The PAH domain of the Caenorhabditis elegans paired amphipathic helix protein sin-3 poses a problem of mixed chemistry: its helices form a hydrophobic cleft edged with lysines and arginines, so a partner meets greasy and charged surfaces side by side. Here that partner was a helical minibinder of 79 residues. All structures and binding outcomes were computed, not measured, and may be mistaken.

Target sequence: GPPRVDEALAYLRVIKSTFSSDVPVYHRFLEIMKDFRAQRIETPDVIEQVAELLYDSPELVLGFNTFLPTG

Starting binder sequence: MEELEEEIRETEREIKAMKREIEELDEEYEEEIAGASPGERARLEERWRFQGFNRLVELDDMEDRLEELKEELEKAKKQ

Modelled complex:
């Protein structure tokens, strides 16, 4: 079924906590999501940009994959 | 002061609009999945999962912004 709200919010809490001292990283993540909603980028672009952004946090990259469509 | 209060009201309206958009996505999902084959159901679930996650991220950001604005207003009132 659709993603559970609690799962999505739990992931967001981890990202916000991880980058609480590096606010530009969190804001960049938000911009990637806004770009997708506005149809300025597509899923492959999101994957690439999130992976680049969270390069030093492989656990966060893996957690993000759980919300991605297959393909 | 009045500018902060107006910005708070605008942000509250945006939050309400986003919550309605999320509800509409859920309704559209339910309508599409009702007639879907098992294979179509899997594709619909994946598509709607990311769209829902995407909106929840923006909603959370709007709520963070609202909290910041209310803190600024409280500080302004104490001066």
């Amino acid at each position: 079924g659709p993603p559970r709200v609690d799962e999505a919010l739990a992931y967001l809490r981890v990202i916000k906590s991880t980058f609480s001292s590096d606010v530009p990283v969190y804001h960049r993540f938000l911009e990637i999501m806004k770009d997708f909603r506005a149809q300025r980028i597509e899923t492959p672009d999101v994957i690439e940009q999130v992976a680049e952004l969270l390069y030093d946090s492989p656990e966060l990259v893996l957690g993000f994959n759980t919300f991605l469509p297959t393909g | 002061m009045e500018e902060l209060e107006e910005e708070i009201r605008e942000t509250e309206r945006e939050i309400k609009a986003m919550k309605r958009e999320i509800e509409e996505l859920d309704e559209e999902y339910e309508e599409e999945i009702a007639g879907a084959s098992p294979g179509e159901r899997a594709r619909l679930e994946e598509r709607w999962r990311f769209q829902g996650f995407n909106r929840l991220v923006e909603l959370d950001d709007m709520e963070d912004r609202l909290e910041e604005l209310k803190e600024e207003l409280e500080k302004a009132k104490k001066q």

In the starting model, the binder's second helix laid Phe50, Phe53 and Val57 in the cleft, while its first helix reached target Arg37. Each candidate was built on, and compared with, the best design so far. Substitutions were carried forward only where stated.

## Candidate 1: F53R

The predicted interface with F53R was far worse than the starting one. Binder Phe53 had nestled among target Ala8, Tyr11, Phe29, Phe64 and Phe67; with arginine, the binder could not be placed reliably. Burying a charge in that aromatic pocket was probably too costly.

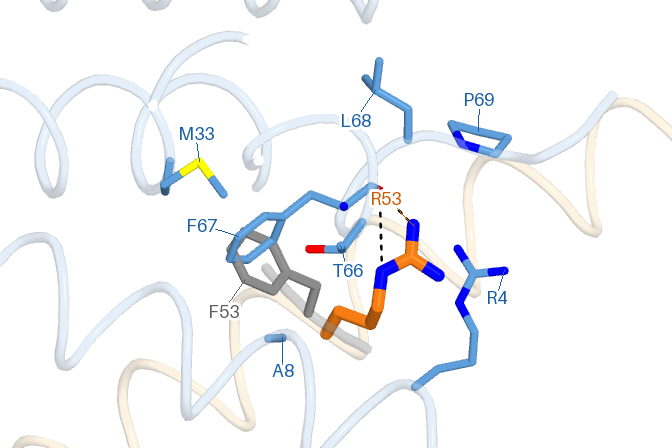
F53R, with the old side chain gray, the new one orange and target residues, including Ala8, Met33 and Phe67, blue. Throughout, dashed lines are the polar contacts of just the one model drawn; only those that persist from model to model count as bonds in the text.

## Candidate 2: N54S

N54S left the modelled hold about the same. Binder Asn54 had hydrogen-bonded to the backbone of target Met33. Serine lost that bond but rested against target Met33 and Phe36, suggesting that the bond was dispensable.

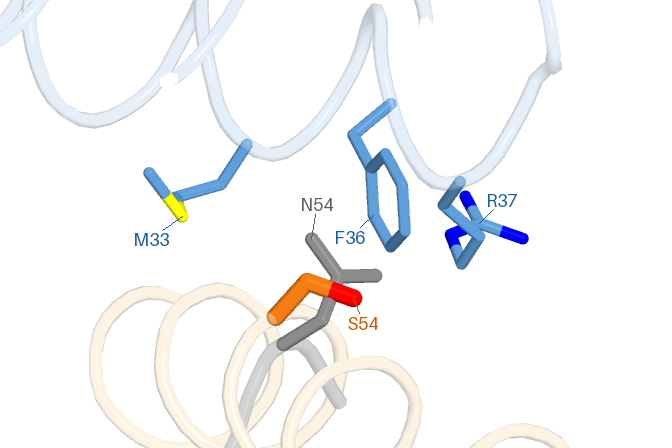
N54S beside target Met33, Phe36 and Arg37.

## Candidate 3: E46D, F50M

Predicted binding after E46D and F50M probably deteriorated. Binder Asp46 kept only the backbone hydrogen bond to target Thr70, and binder Met50 lost phenylalanine's contact with target Leu68. Either could have loosened the fit against this target loop.

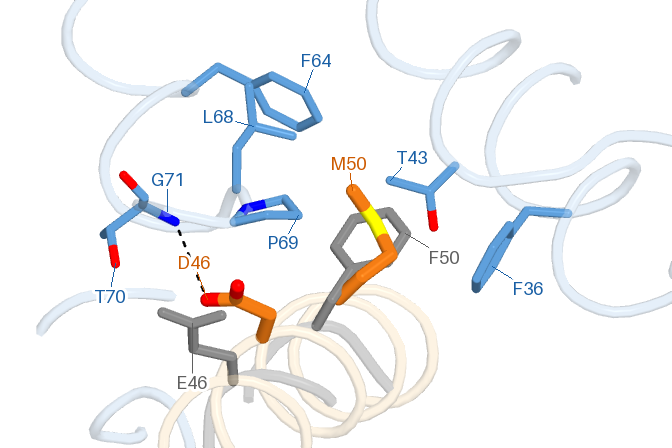
F50M and E46D near target Phe36, Leu68 and Thr70.

## Candidate 4: E21Q, F50V

With E21Q and F50V, the computed interface was worse. Binder Gln21, on the first helix, lacked glutamate's salt bridge to target Arg37. The binder also shifted, its Val50 meeting target Thr43 and Ile47 instead of Phe64. The effects of lost charge and lost bulk could not be separated here.

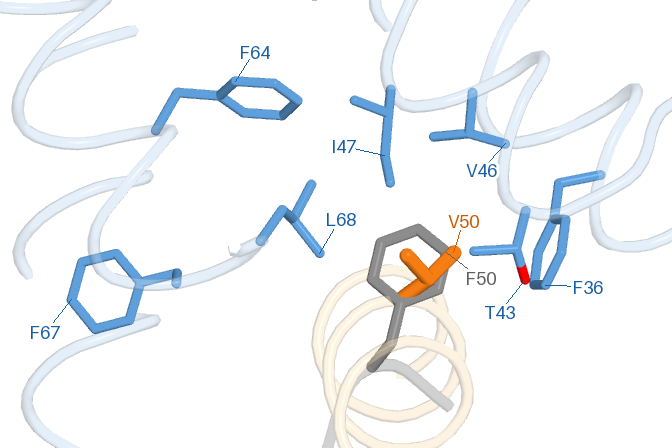
F50V among target Phe36, Thr43, Ile47 and Phe64.

## Candidate 5: F50V

F50V alone made the predicted hold neither tighter nor looser. Valine kept target Phe36, Val46 and Leu68 as neighbours and traded Phe64 for Thr43. A smaller hydrophobic group apparently sufficed, which implicated E21Q in the previous decline, at least alongside valine.

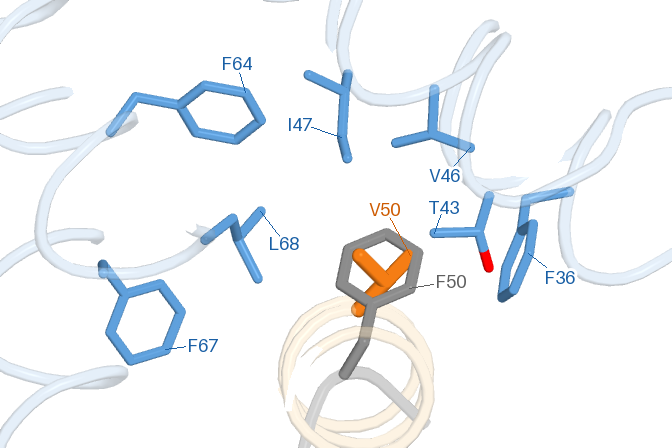
F50V among target Phe36, Val46 and Leu68.

## Candidate 6: R43A, G52S

Modelled binding improved after R43A and G52S, and both were carried forward. Binder position 43 had no lasting target contact before or after. Binder Ser52, unlike glycine, touched and hydrogen-bonded to target Arg4, which also gained a salt bridge from binder Asp26 and packing from binder Trp48. Engaging this arginine was a plausible cause, though neither substitution was tried alone.

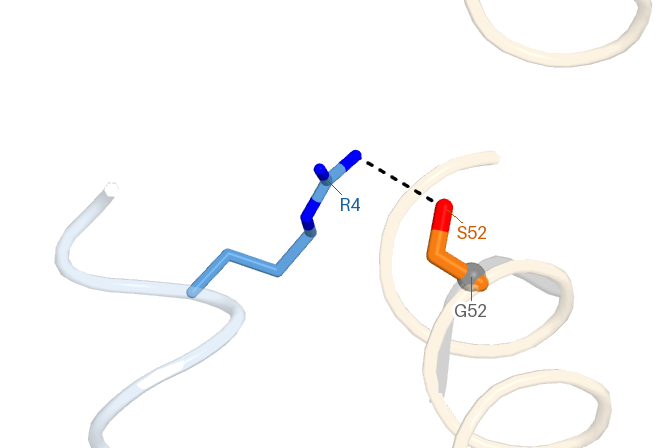
G52S beside target Arg4.

## Candidate 7: E46D

The predicted interface with E46D roughly equalled that of the best design so far. Aspartate retained the hydrogen bonds to target Thr70 and the contact with target Pro69, so the shorter acid seemed able to reach the loop.

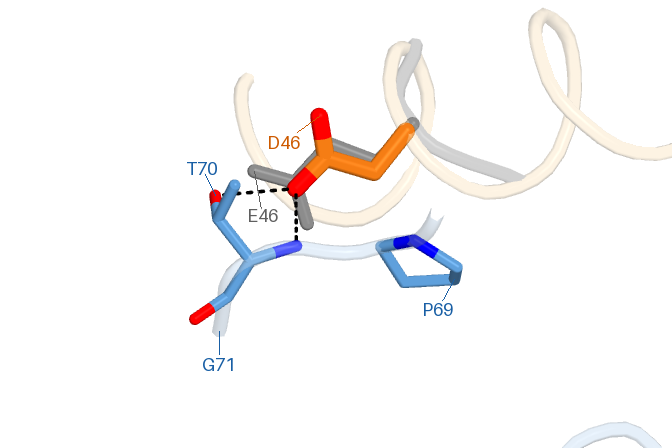
E46D beside target Pro69, Thr70 and Gly71.

## Candidate 8: M18W, N54S, E58V

M18W, N54S and E58V together loosened the computed hold. Binder Trp18 lay against target Arg37 as methionine had, and binder Ser54 again gave up the bond to target Met33. Binder Val58 still touched target Lys34 but lost the salt bridge to Arg37. Since N54S had been neutral earlier, the other substitutions were likelier causes.

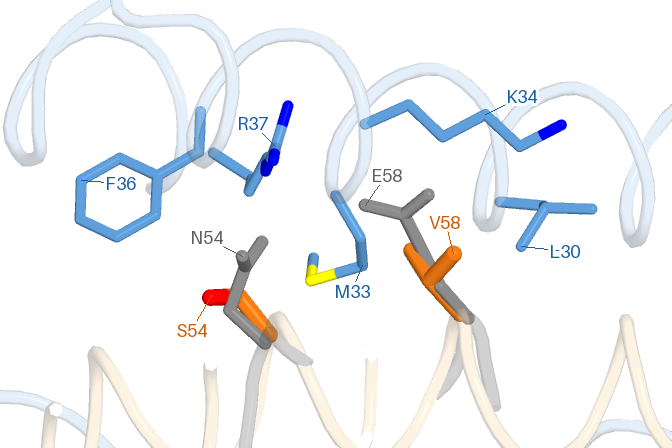
N54S and E58V near target Met33, Lys34 and Arg37.

## Candidate 9: E21W, N54M

After E21W and N54M, predicted binding deteriorated sharply. No dependable complex emerged, so new contacts could not be read. The binder had lost the acid that paired with target Arg37 and the amide that bonded to target Met33, and the larger replacements may also have crowded the site.

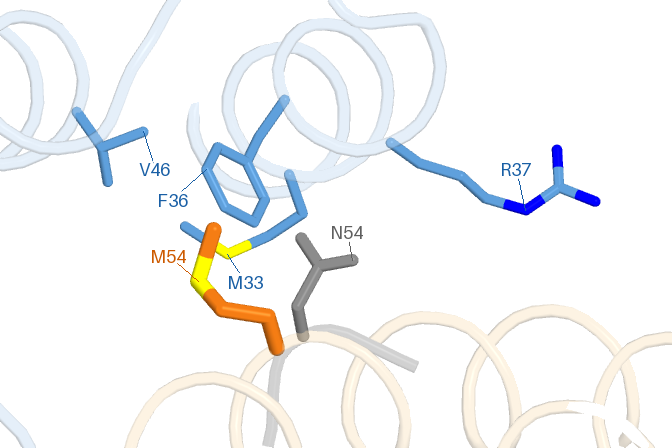
N54M near target Met33, Phe36 and Val46.

## Candidate 10: N54L, V57L, E58H

The modelled interface with N54L, V57L and E58H was far worse. Binder Leu54 met target Met33 and Phe36 without the backbone bond, binder Leu57 kept valine's partners, and binder His58 exchanged the salt bridge to target Arg37 for a hydrogen bond. Binder Phe53 lost touch with target Phe29. Poorly fitting leucines or the missing charge could have been responsible.

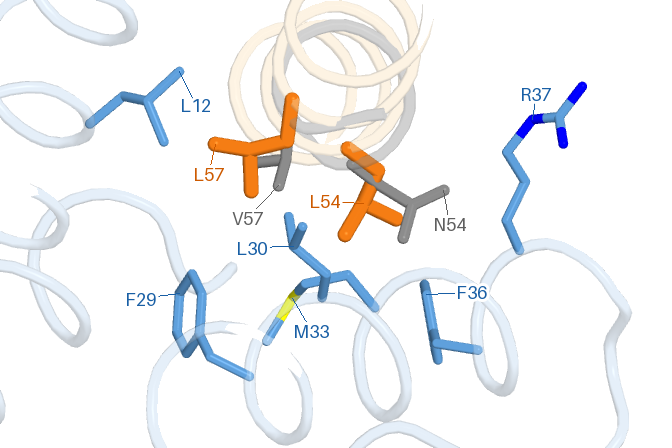
V57L and N54L near target Leu12, Phe29, Met33 and Phe36.

## Candidate 11: E46D, S52G

E46D with S52G gave a looser predicted hold. Binder Asp46 preserved the loop contacts, but target Arg4 lost its hydrogen bond from binder position 52 and its contacts with binder Asp26 and Trp48. Because E46D alone had been neutral, the serine appeared to matter in this design.

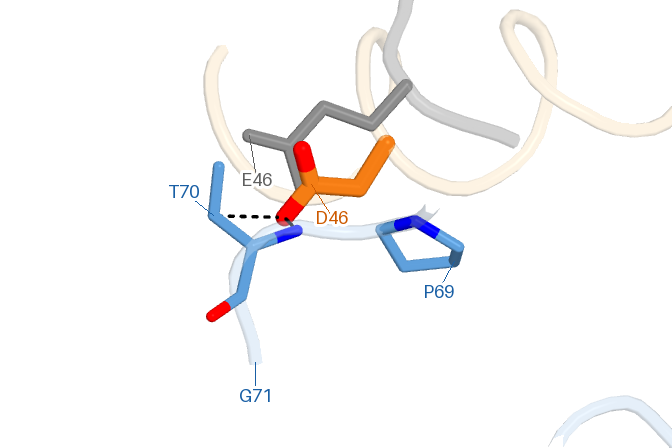
E46D next to target Pro69 and Thr70.

## Candidate 12: W48D, R49L, E58G

Computed binding fell steeply after W48D, R49L and E58G. Binder Asp48 replaced packing on target Arg4 with a salt bridge, and binder Leu49 settled against target Pro2, Pro3 and Phe67, where arginine had made only glancing contacts. However, binder Gly58 hardly reached target Arg37, which also parted from binder Met18 and Glu21. Those losses, and glycine's tendency to destabilize helices, may have outweighed the gains.

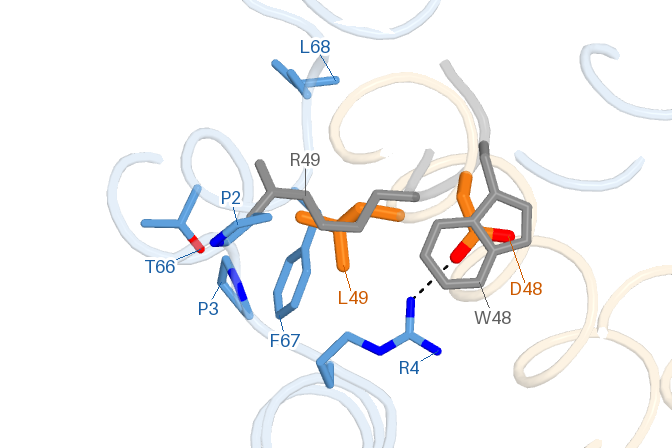
R49L and W48D near target Pro2, Pro3, Arg4 and Phe67.

## Candidate 13: A42K, S52G, E58L

The predicted interface with A42K, S52G and E58L was better, and all three were carried forward. Binder Leu58 surrendered the salt bridge but lay against target Met33, Lys34 and Arg37. Binder Lys42 only grazed target Thr70, and removing binder Ser52 again released target Arg4. Leucine seemed the likeliest contributor, since lysine and arginine offer nonpolar stems to pack against, but its effect was not isolated.

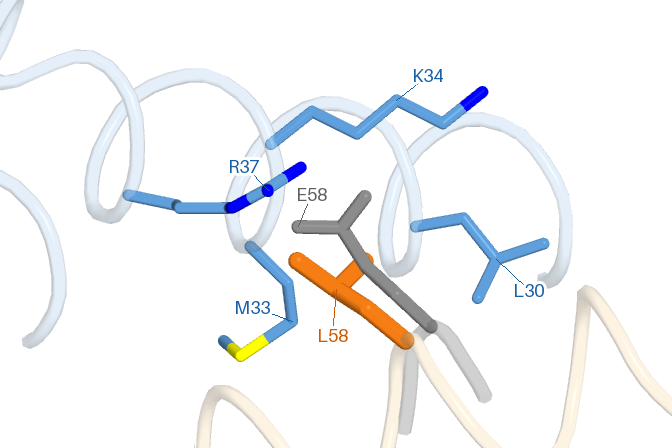
E58L beside target Met33, Lys34 and Arg37.

## Candidate 14: F53V, D60W

F53V and D60W made the modelled hold far looser. The binder moved, and its Val53 left the aromatic pocket for target Phe36. Binder Trp60, lacking aspartate's salt bridge to target Lys16, entered that pocket beside target Ala8, Tyr11 and Phe29. A ring supplied from farther along the helix apparently could not compensate.

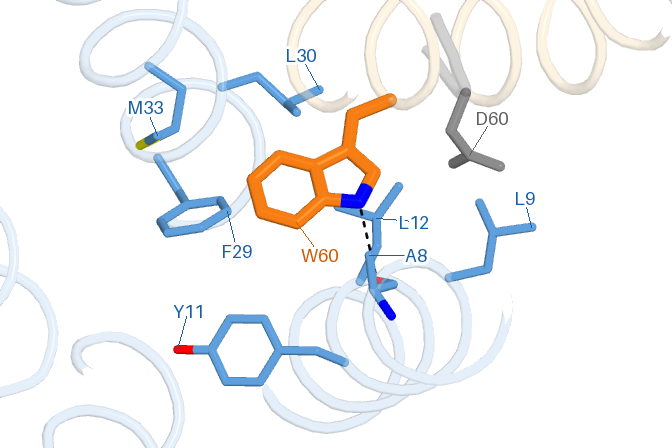
D60W among target Ala8, Tyr11, Leu12 and Phe29.

## Candidate 15: M18W, R55E

Predicted binding after M18W and R55E deteriorated greatly. Binder Glu55 turned a like-charge encounter with target Arg37 into a salt bridge, and binder Trp18 maintained contact with that arginine. These contacts did not explain the result, although M18W had appeared in an earlier decline too.

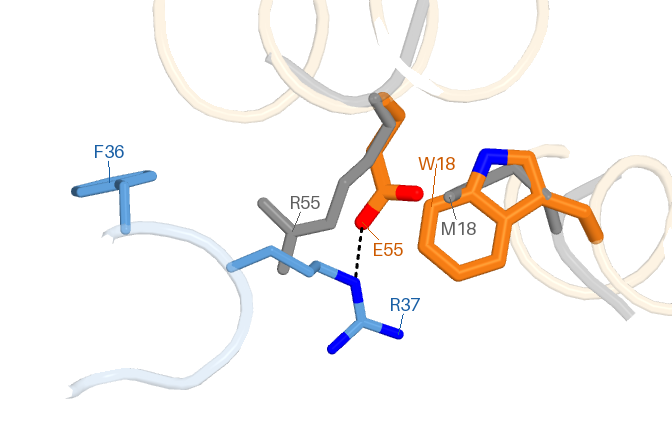
R55E and M18W near target Phe36 and Arg37.

## Candidate 16: K42E, G52R, L56E

With K42E, G52R and L56E, the computed interface about matched the best design so far. Binder position 42 still only brushed target Thr70. Binder Arg52 gained contact with target Val5, while binder Glu56 kept that same partner but lost target Ala8. These positions were presumably exposed enough to accept charges.

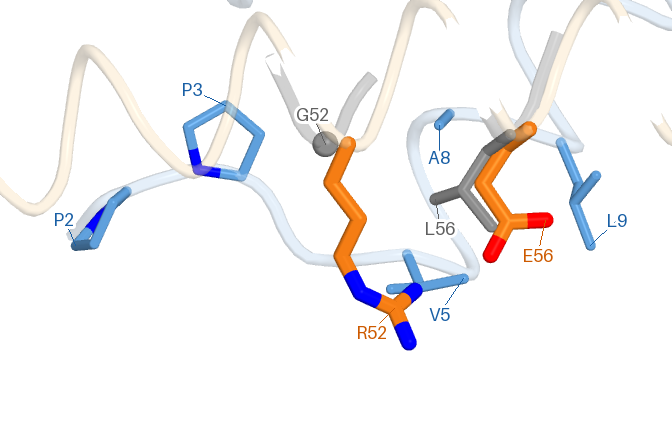
L56E and G52R near target Pro3, Val5 and Ala8.

## Candidate 17: N54M, L56F

N54M and L56F left the predicted hold much looser. Binder Met54 lost the backbone bond and spread across target Met33, Phe36 and Arg37, while binder Phe56 added target Leu9 to Val5 and Ala8. Every candidate with methionine or leucine at binder position 54 had now fared badly, suggesting limited room, though each carried other substitutions.

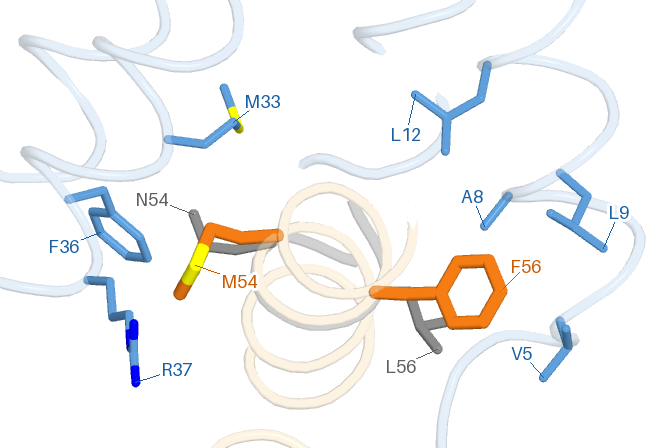
L56F and N54M near target Val5, Leu9, Met33 and Phe36.

## Candidate 18: L56Y

Modelled binding remained comparable after L56Y. Tyrosine stayed on target Val5 and lost leucine's contact with target Ala8. Tolerance of a ring here pointed toward N54M as the previous candidate's larger liability.

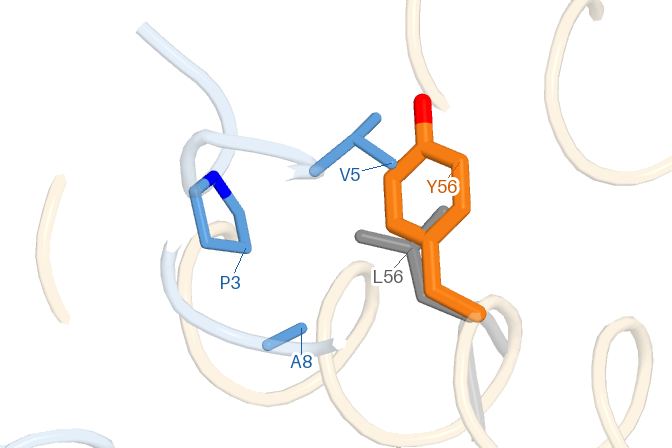
L56Y beside target Pro3, Val5 and Ala8.

## Candidate 19: N54V

The predicted interface with N54V was slightly better, and the substitution was kept. Valine replaced the backbone bond with nonpolar contact on target Met33 and stayed against target Phe36. Binder Asp26 and Trp48 also regained target Arg4. A compact hydrophobic group probably suited this spot without crowding it.

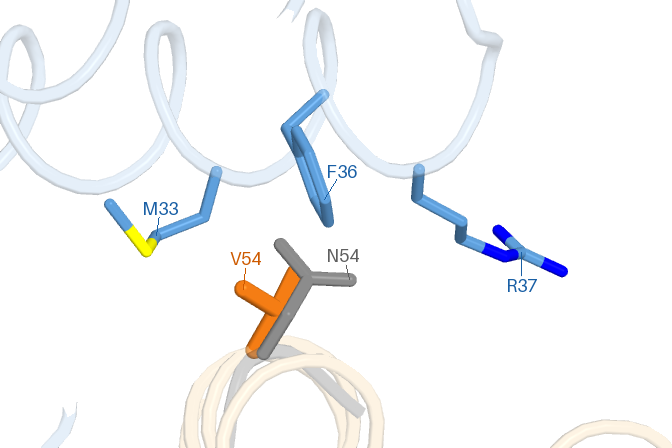
N54V beside target Met33, Phe36 and Arg37.

## The resulting design

The best design overall carried A42K, R43A, N54V and E58L. Its interface was modelled with confidence, and its predicted binding was far better than that of the start.

Final binder sequence: MEELEEEIRETEREIKAMKREIEELDEEYEEEIAGASPGERKALEERWRFQGFVRLVLLDDMEDRLEELKEELEKAKKQ

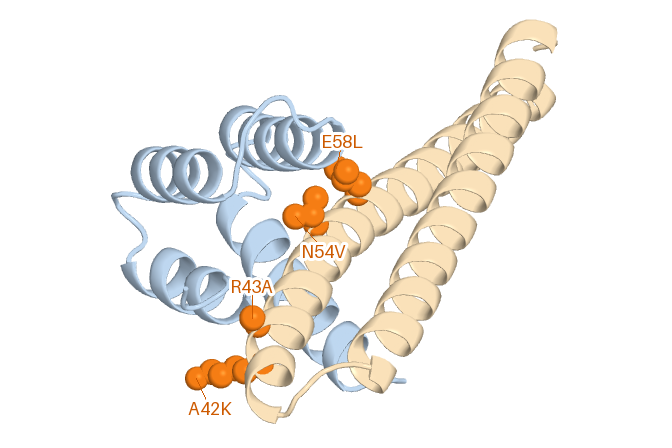
The final complex, with the target pale blue, the binder pale orange and side chains that differ from the start as orange spheres.

Against this target, the predictions favored a helix with a hydrophobic face at binder positions 50, 53, 54, 57 and 58. Binder Phe53 appeared central, its ring seated among target Ala8, Tyr11, Phe64 and Phe67. On the binder, position 50 accepted phenylalanine or valine, and position 54 took compact side chains, with valine slightly ahead. The best design retained Val57 and used Leu58 to cover target Met33, Lys34 and Arg37.

Around that face, the favored model paired binder Glu21 with target Arg37, binder Asp26 with target Arg4, and binder Asp60 and Asp64 with target Lys16. Either acid at binder position 46 could bond to target Thr70, and binder position 56 tolerated varied chemistry.

The predictions argued against putting arginine at binder position 53 or removing the acid at 21. With less certainty, because the substitutions came in groups, they also disfavored valine at 53 paired with tryptophan at 60, leucine or methionine at 54, tryptophan at 18, and valine, histidine or glycine at 58.